# Tuning a nanobody against ribonuclease P protein component 4

A phenylalanine on a helix studded with arginines and lysine is the landmark of this site, and loops carrying more positive charge lie beside it. The target is ribonuclease P protein component 4 from a TACK group archaeon.

Target sequence: MRELARERIDILFNMAVKVYPHNKELARRYVFLAFKIAMRARIRIPRRWRWRYCKKCFSPMIPGVNALVRIKPKGESYIVIHCLDCGNIYRIPLKRRDRGR

Starting nanobody: EVQLQASGGGLVQAGGSLRLSCAASGSDYDIIYMAWYRQSPGKERELVAKSYLRDTDYADSVKGRFTISNDAAKNTVDLQMNSLKPEDTAVYYCNAYVAGFRGGKFYAKDVWGQGTQVTVSS

Here is the predicted structure of the unmutated complex.
Amino acid sequence: MRELARERIDILFNMAVKVYPHNKELARRYVFLAFKIAMRARIRIPRRWRWRYCKKCFSPMIPGVNALVRIKPKGESYIVIHCLDCGNIYRIPLKRRDRGR
Amino acid sequence: EVQLQASGGGLVQAGGSLRLSCAASGSDYDIIYMAWYRQSPGKERELVAKSYLRDTDYADSVKGRFTISNDAAKNTVDLQMNSLKPEDTAVYYCNAYVAGFRGGKFYAKDVWGQGTQVTVSS
């Protein structure tokens, strides 16, 4: 069950990325369906897709198209992803800064 | 329409524990995630903890002391608060981010509970 769910999720994300330039709402539906499959199967979104969609608007996040990606090199090392479809911003630690005691 | 009911607040001495519970009911929308926020007088509402699929996220000020857990079968999210401090005193709000499609169009919104007072005496 979980392996089949992961396969279906991969298919839907690939379809979402492919269709996005032609139909943004359909792309969002594919991503949303992938999320529902993960929820029903009680799994996380596979790692290869984890930061490839917006958790707020469910658009696929495609760098250079509808997402700005920047690496913050000074101080704390983060990847910053800005979803241009809804404006939400994601900050992803590159190291174990979130694990401080 | 999704409705949230929060419970479990109250008065407790510093070092004590409380467990907040939030139950979601109603609606054809899917619940995407559930979260707890808190607000002290004169301050902005802040995220305390969020549960998304099997991932959890916590404010730095509560890490190691608070635990969020959900029961998808019951549409509930609980916040176990241990080692409480006076600075944890606030109104605690349950939040759900809900989404779905109607007529082929995507809709999403935040839903809020009415809040429950938590008071930690020194």
């Amino acid at each position: 069950m979980r392996e089949l769910a992961r396969e279906r999720i991969d298919i839907l994300f690939n379809m979402a990325v492919k269709v996005y330039p032609h139909n943004k709402e359909l792309a969002r539906r594919y991503v949303f369906l992938a999320f529902k499959i993960a929820m029903r199967a009680r799994i996380r979104i596979p790692r290869r897709w984890r930061w490839r969609y917006c958790k707020k608007c469910f658009s696929p996040m495609i760098p250079g198209v509808n997402a700005l990606v920047r690496i913050k090199p000074k101080g704390e090392s983060y990847i910053v992803i800005h979803c241009l479809d809804c404006g939400n911003i994601y900050r992803i630690p590159l190291k174990r800064r979130d694990r401080g005691r | 329409e999704v409705q949230l009911q929060a419970s479990g607040g109250g008065l407790v001495q510093a070092g004590g524990s409380l467990r907040l519970s939030c139950a979601a009911s109603g609606s054809d929308y899917d619940i995407i995630y559930m979260a707890w926020y808190r607000q002290s007088p004169g301050k902005e509402r802040e995220l305390v903890a969020k549960s998304y699929l099997r991932d959890t996220d916590y404010a730095d000020s509560v890490k190691g002391r608070f635990t969020i857990s959900n029961d998808a079968a019951k549409n509930t999210v609980d916040l176990q608060m241990n080692s409480l401090k006076p600075e944890d005193t606030a109104v605690y709000y349950c939040n759900a981010y809900v989404a779905g499609f109607r007529g082929g169009k995507f809709y999403a919104k935040d839903v809020w509970g009415q809040g429950t007072q938590v008071t930690v005496s020194s």

All structures and binding outcomes here were computed, not measured. Numbering runs sequentially along each chain and follows no antibody scheme.

## 1. Asp30Ser/Phe106Leu

In the starting binder, Asp30 of CDR1 rested on target Phe32 and formed a salt bridge with Lys36. Phe106 of CDR3 lay against target Arg28, Phe32, Cys57 and Phe58, its backbone hydrogen-bonded to Glu25.

With both changes present, predicted binding appeared greatly diminished. No reliable pose emerged, so the lost charge and the lost ring both remained suspects.

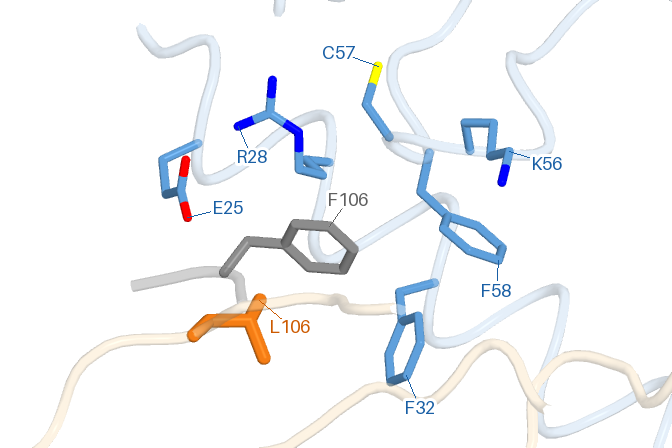
Phe106Leu laid onto the earlier pose near target Arg28, Phe32 and Phe58, with the old side chain gray, the new one orange and target residues blue. These views use one predicted model apiece and draw its polar contacts as dashes; the text counts only contacts that most of the models share.

## 2. Asp30Glu/Leu53Ile

This variant lengthened the acid facing target Lys36 and moved the branch point of CDR2's Leu53, which touched target Phe35, Ala38 and Met39.

The binder was predicted to hold the target far less firmly and could not be placed with confidence. Charge and hydrophobicity were preserved, so shape probably mattered at one or both positions.

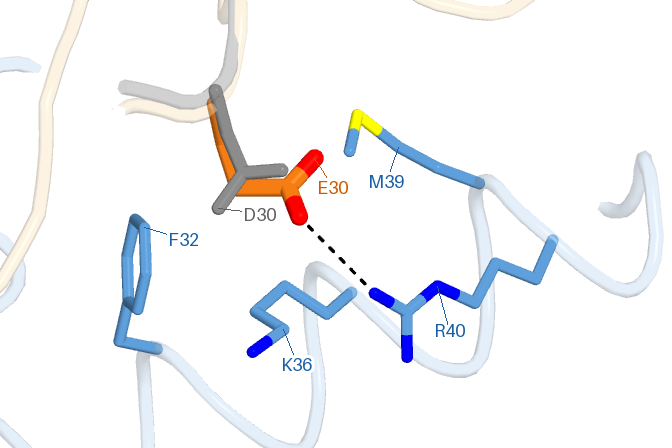
Asp30Glu beside target Phe32, Lys36, Met39 and Arg40.

## 3. Ala108Gly

Ala108 in CDR3 only grazed target Lys56.

Removing its methyl group seemed to help modelled binding greatly, and the change was carried forward. Glycine made no lasting contact, but binder Leu53 now reached target Ile45, and binder Phe106 reached Lys56. A more permissive backbone may have let the loops settle better.

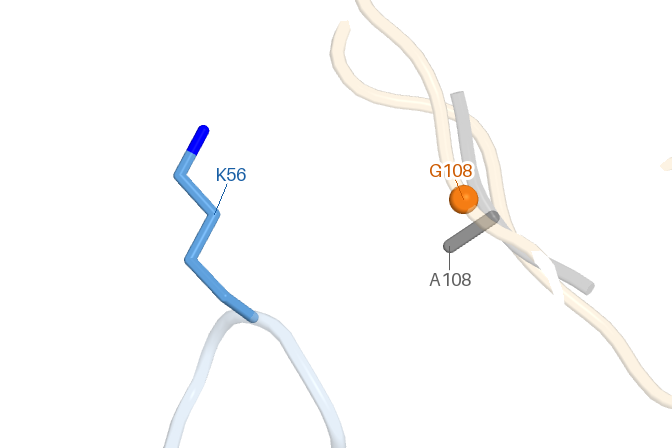
Ala108Gly near target Lys56.

## 4. Tyr97Leu/Asp110Gly

Both CDR3 residues held target Lys56: Tyr97 leaned on it and hydrogen-bonded to its backbone, while Asp110 paired with its charge.

The prediction classed this variant as strongly affinity-reducing. It gave no trustworthy pose. Neither replacement side chain can supply those polar interactions, which plausibly released the lysine.

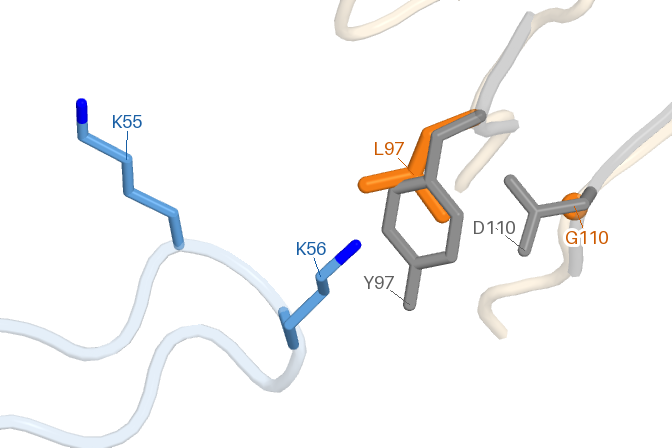
Tyr97Leu/Asp110Gly with target Lys55 and Lys56.

## 5. Leu53Phe/Arg54Gly

Binder Leu53 sat among target Phe35, Ala38, Met39 and Ile45. Its neighbour Arg54 ran along target Arg42, Ile43 and Arg44, hydrogen-bonding to that loop.

With these changes applied, the interaction was expected to weaken sharply. The pose shifted, the new ring missed Phe35 and Ile45, glycine scarcely reached Arg44, and binder Asp55 lost its salt bridge to that arginine. Extra bulk beside a deleted side chain probably unseated CDR2.

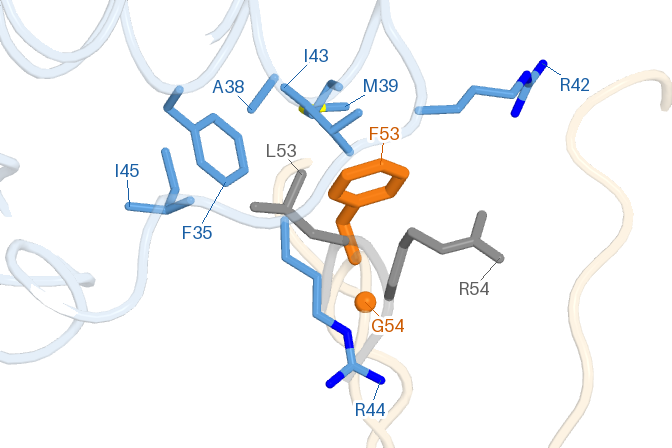
Leu53Phe/Arg54Gly with target Phe35, Met39 and Arg42 through Ile45.

## 6. Ile32Val/Phe101Ile

Ile32 in CDR1 contacted target Phe32, Phe35 and Phe58, while Phe101 in CDR3 covered target Arg28, Arg29 and Phe32.

When both were made smaller, predicted binding stayed about level, and neither change was kept. Valine lost target Phe32 and isoleucine lost Arg28, but binder Ala99 settled against Phe32, perhaps compensating.

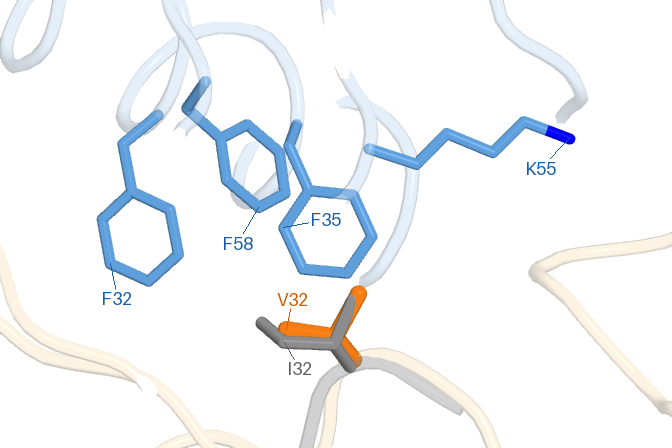
Ile32Val among target Phe32, Phe35 and Phe58.

## 7. Asp30Ala/Phe106Gly

These changes removed the binder's acid opposite target Lys36 and the ring that now lay on target Arg28, Lys56, Cys57 and Phe58.

In their presence, computed binding appeared much weaker. No dependable complex was found. Glycine would leave the ring's space empty, a likely cost, though inseparable here from the loss of Asp30.

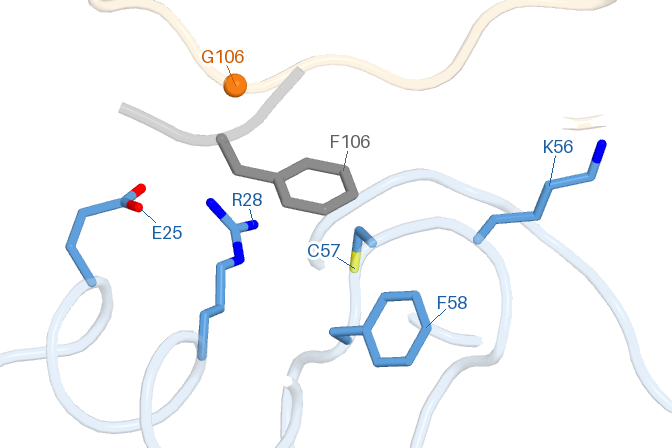
Phe106Gly laid onto the earlier pose, with target Arg28, Lys56, Cys57 and Phe58.

## 8. Asp55Ile/Phe101Trp

Asp55 in CDR2 formed a salt bridge with target Arg44, and binder Phe101 rested on target Arg28, Arg29 and Phe32.

With this pair, the modelled binder held the target less firmly. Tryptophan kept those partners and added a hydrogen bond to target Glu25. Isoleucine touched Arg44 without balancing its charge, and binder Arg54 lost its packing against Ile43 and Arg44. The CDR2 losses probably outweighed the new bond.

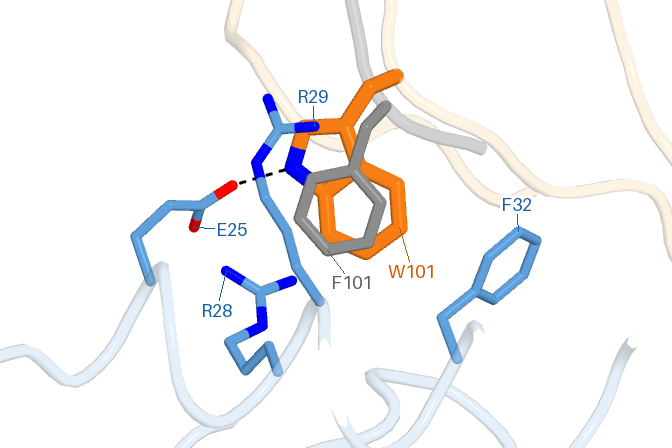
Phe101Trp against target Glu25, Arg28, Arg29 and Phe32.

## 9. Asp30Val/Ile32Phe

In CDR1, Asp30 paired with target Lys36, and Ile32 nestled among target Phe32, Phe35 and Phe58.

The changes seemed to hurt predicted binding badly, leaving the pose uncertain. Valine had been tolerated at binder position 32, so a ring may have overcrowded it, although replacing Asp30 could also have been responsible.

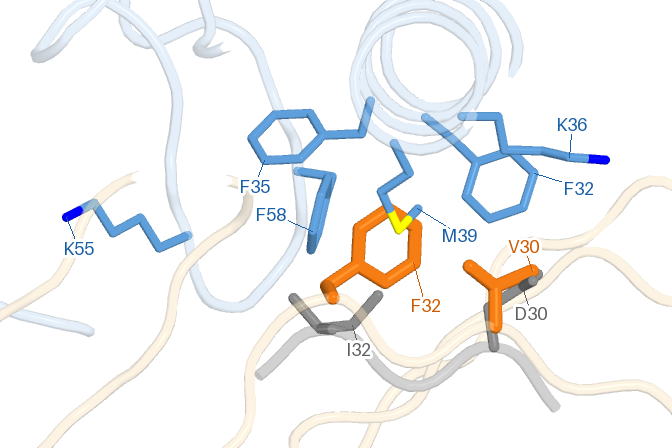
Asp30Val/Ile32Phe with target Phe32, Phe35, Lys36 and Phe58.

## 10. Asp30Arg/Tyr52Phe

This variant reversed the charge facing target Lys36 and removed the hydroxyl of CDR2's Tyr52, which touched target Phe35 and Lys55 and hydrogen-bonded to Tyr53.

It was predicted to be affinity-reducing. Arginine found no stable partner, as might be expected near a lysine. Phenylalanine preserved the packing but lost the hydrogen bond, so either missing polar interaction could explain the decline.

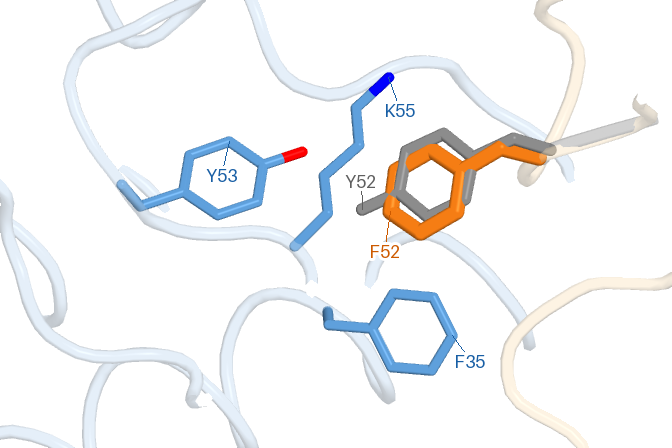
Tyr52Phe beside target Phe35, Tyr53 and Lys55.

## 11. Gly100Asp/Gly104Asp

In CDR3, Gly100 brushed target Phe32, and Gly104 skimmed target Glu25 and Arg29.

With aspartate at both, binding was expected to weaken greatly. The binder adopted another pose in which neither acid made steady contact. Despite the target's positive charge, this loop may need glycine's small size or backbone freedom.

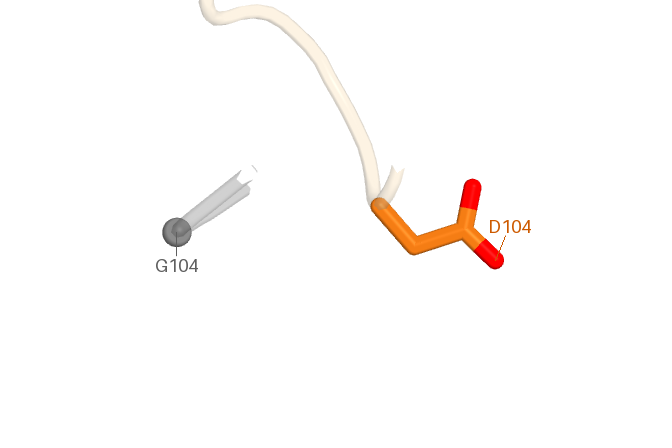
Gly104Asp with the old binder laid onto the new pose, and no target residue near enough to draw.

## 12. Ile31Val/Phe106Gly

Ile31 in CDR1 lightly touched target Phe35 and Met39, while binder Phe106 spanned target Arg28 and Lys56 through Phe58.

When both were trimmed, predicted binding went far down. The binder docked differently, with valine grazing target Met15 and the glycine backbone bonding to Lys36. Losing the ring seemed the likelier cause, though it was never tested alone.

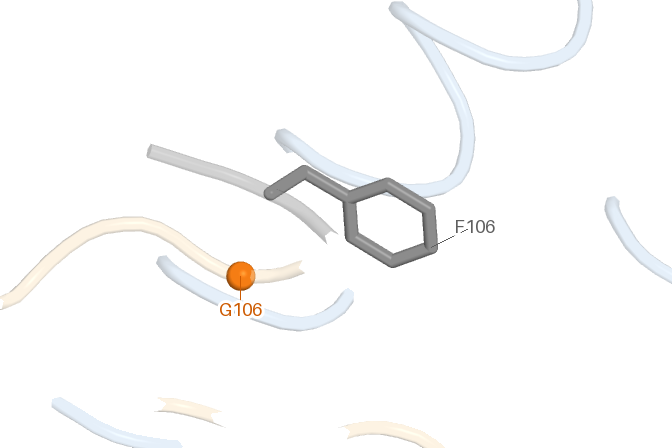
Phe106Gly with the old binder laid onto the new pose, and no target residue within drawing range.

## 13. Tyr33Ser/Met34Ala

Tyr33 in CDR1 hydrogen-bonded to target Lys56, whereas its neighbour Met34 had no regular target contact.

In the presence of these changes, modelled binding appeared enhanced, and this became the best design so far. Neither new residue engaged the target. However, binder Asp30 traded target Phe32 for Met39, framework Ala72 also met Met39, and binder Leu53 reached Arg44. Less bulk may have allowed a better seating.

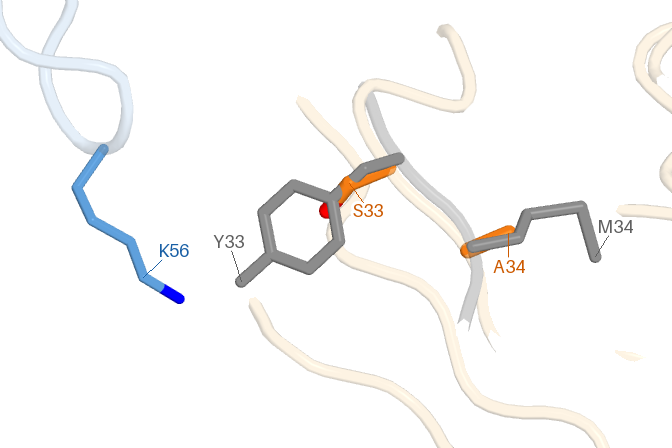
Tyr33Ser/Met34Ala near target Lys56.

## 14. Leu53Tyr/Asp110Glu

Binder Leu53 now contacted target Phe35, Ala38, Met39, Arg44 and Ile45, and binder Asp110 still paired with Lys56.

With both enlarged, the binder was predicted to hold on far less firmly. Tyrosine hydrogen-bonded to the target backbone at Ala38, Ile43 and Arg44 but left Phe35 and Ile45. Glutamate lost the salt bridge, and binder Arg54 lost its backbone bond to Arg44. The new bonds apparently could not repay the disturbed fit.

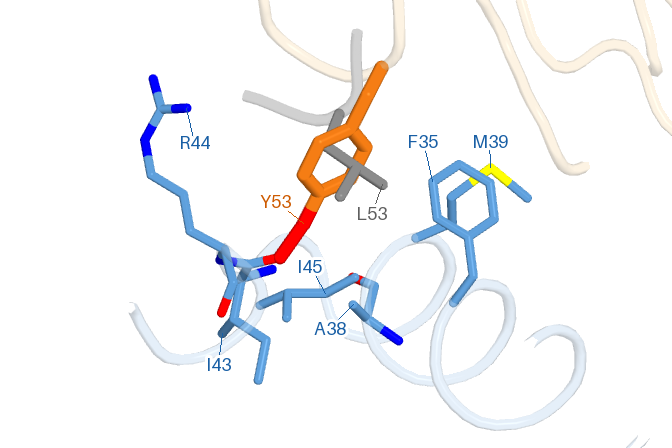
Leu53Tyr among target Phe35, Ala38, Met39 and Ile43 through Ile45.

## 15. Arg54Trp

Binder Arg54 lay along target Arg42, Ile43 and Arg44, its backbone bonded to Arg44.

This single change seemed to hurt computed binding. Tryptophan kept that bond and added others to the target backbone at Ala38 and Ile43, but it exchanged packing on Arg44 for Met39, which binder Asp30 no longer touched. A flexible arginine may follow this loop better despite the like charges.

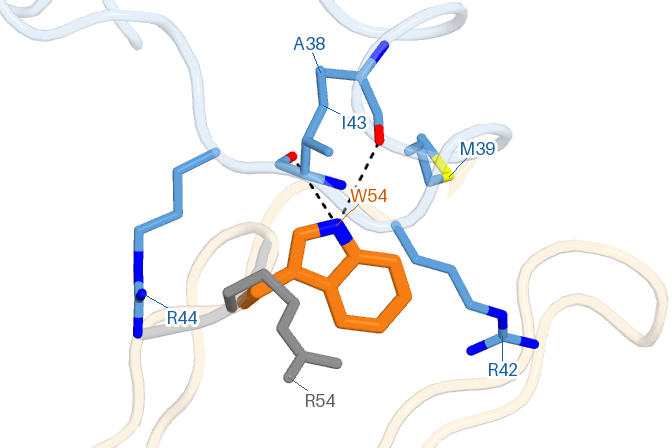
Arg54Trp with target Ala38, Met39 and Arg42 through Arg44.

## 16. Leu53Ile/Ala99Asp

Binder Leu53 filled the patch between target Phe35 and Ile45, and Ala99 in CDR3 just reached target Phe32.

The pair was classed as strongly affinity-reducing in the prediction, and no convincing pose emerged. Both variants containing Leu53Ile fared badly, suggesting that branching near the backbone fits poorly, but an acid beside the target's aromatic ring could also be costly.

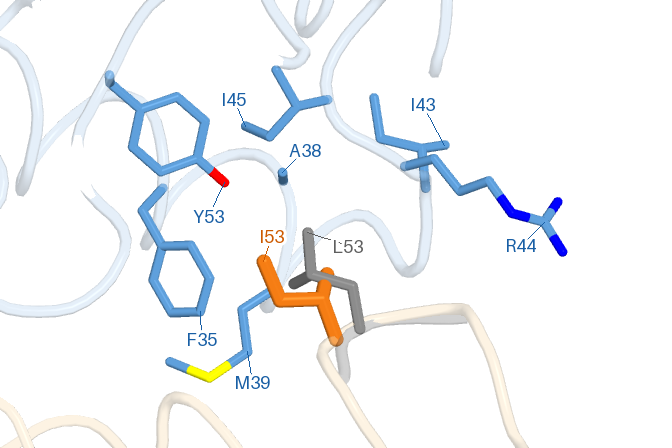
Leu53Ile laid onto the earlier pose, with target Phe35, Ala38, Met39 and Ile45.

## 17. Ala99Gly/Tyr107His

In CDR3, Ala99 made glancing contact with target Phe32, and Tyr107 had no consistent target partner.

With these changes applied, binding was expected to strengthen, and both were kept. Glycine still grazed Phe32, and histidine stayed unengaged. Binder Lys105 gained contact with target Glu25, while binder Asp30 lost its Lys36 salt bridge and Phe106 left Arg28 and Lys56. These contacts do not readily explain the gain.

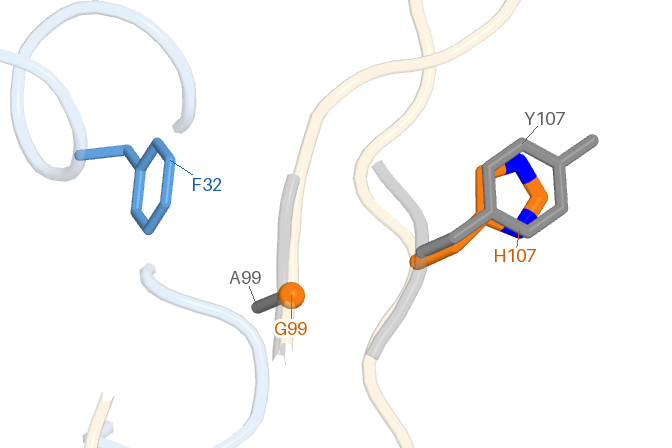
Ala99Gly/Tyr107His near target Phe32.

## 18. Lys105Arg

Lys105 in CDR3 rested against target Glu25.

When it became arginine, predicted binding stayed essentially put, and the change was not adopted. Arginine added a salt bridge to Glu25, but the cost of shedding water may have cancelled the benefit.

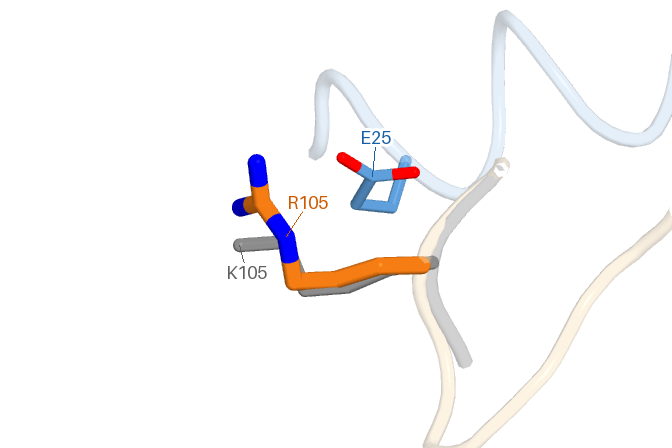
Lys105Arg beside target Glu25.

## What this target wants

The best design overall carried Tyr33Ser/Met34Ala/Ala99Gly/Tyr107His/Ala108Gly. It was predicted to bind far better than the start, with a confidently modelled interface.

Final sequence: EVQLQASGGGLVQAGGSLRLSCAASGSDYDIISAAWYRQSPGKERELVAKSYLRDTDYADSVKGRFTISNDAAKNTVDLQMNSLKPEDTAVYYCNAYVGGFRGGKFHGKDVWGQGTQVTVSS

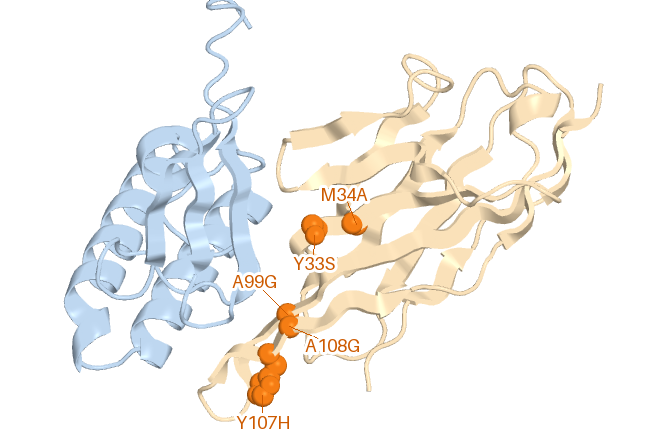
The final complex, with the target pale blue, the binder pale orange and side chains that differ from the start as orange spheres.

The predictions favor hydrophobic cover for target Phe32, Phe35 and Phe58, with a modest aliphatic residue at binder position 32, a hydrophobic one at 101 and phenylalanine at 106. In CDR2, they favor Tyr52 bonding to target Tyr53, Leu53 in the hydrophobic patch, Arg54 along the loop and Asp55 opposite target Arg44. Binder Tyr97 and Asp110 hold target Lys56. Most of these preferences were inferred from paired changes, so individual credit is uncertain.

The predicted gains came from smaller residues at positions with little direct packing, most clearly glycine at 108. The models argue against reshaping Leu53, stripping Phe106, removing the acids at 55 and 110, or adding acids at 99, 100 and 104. Every variant replacing Asp30 also fared worse, although the best design did without its salt bridge. Overall, the predictions favor preserving the fit of the main contacts and trimming around them over adding hydrogen bonds or charge pairs.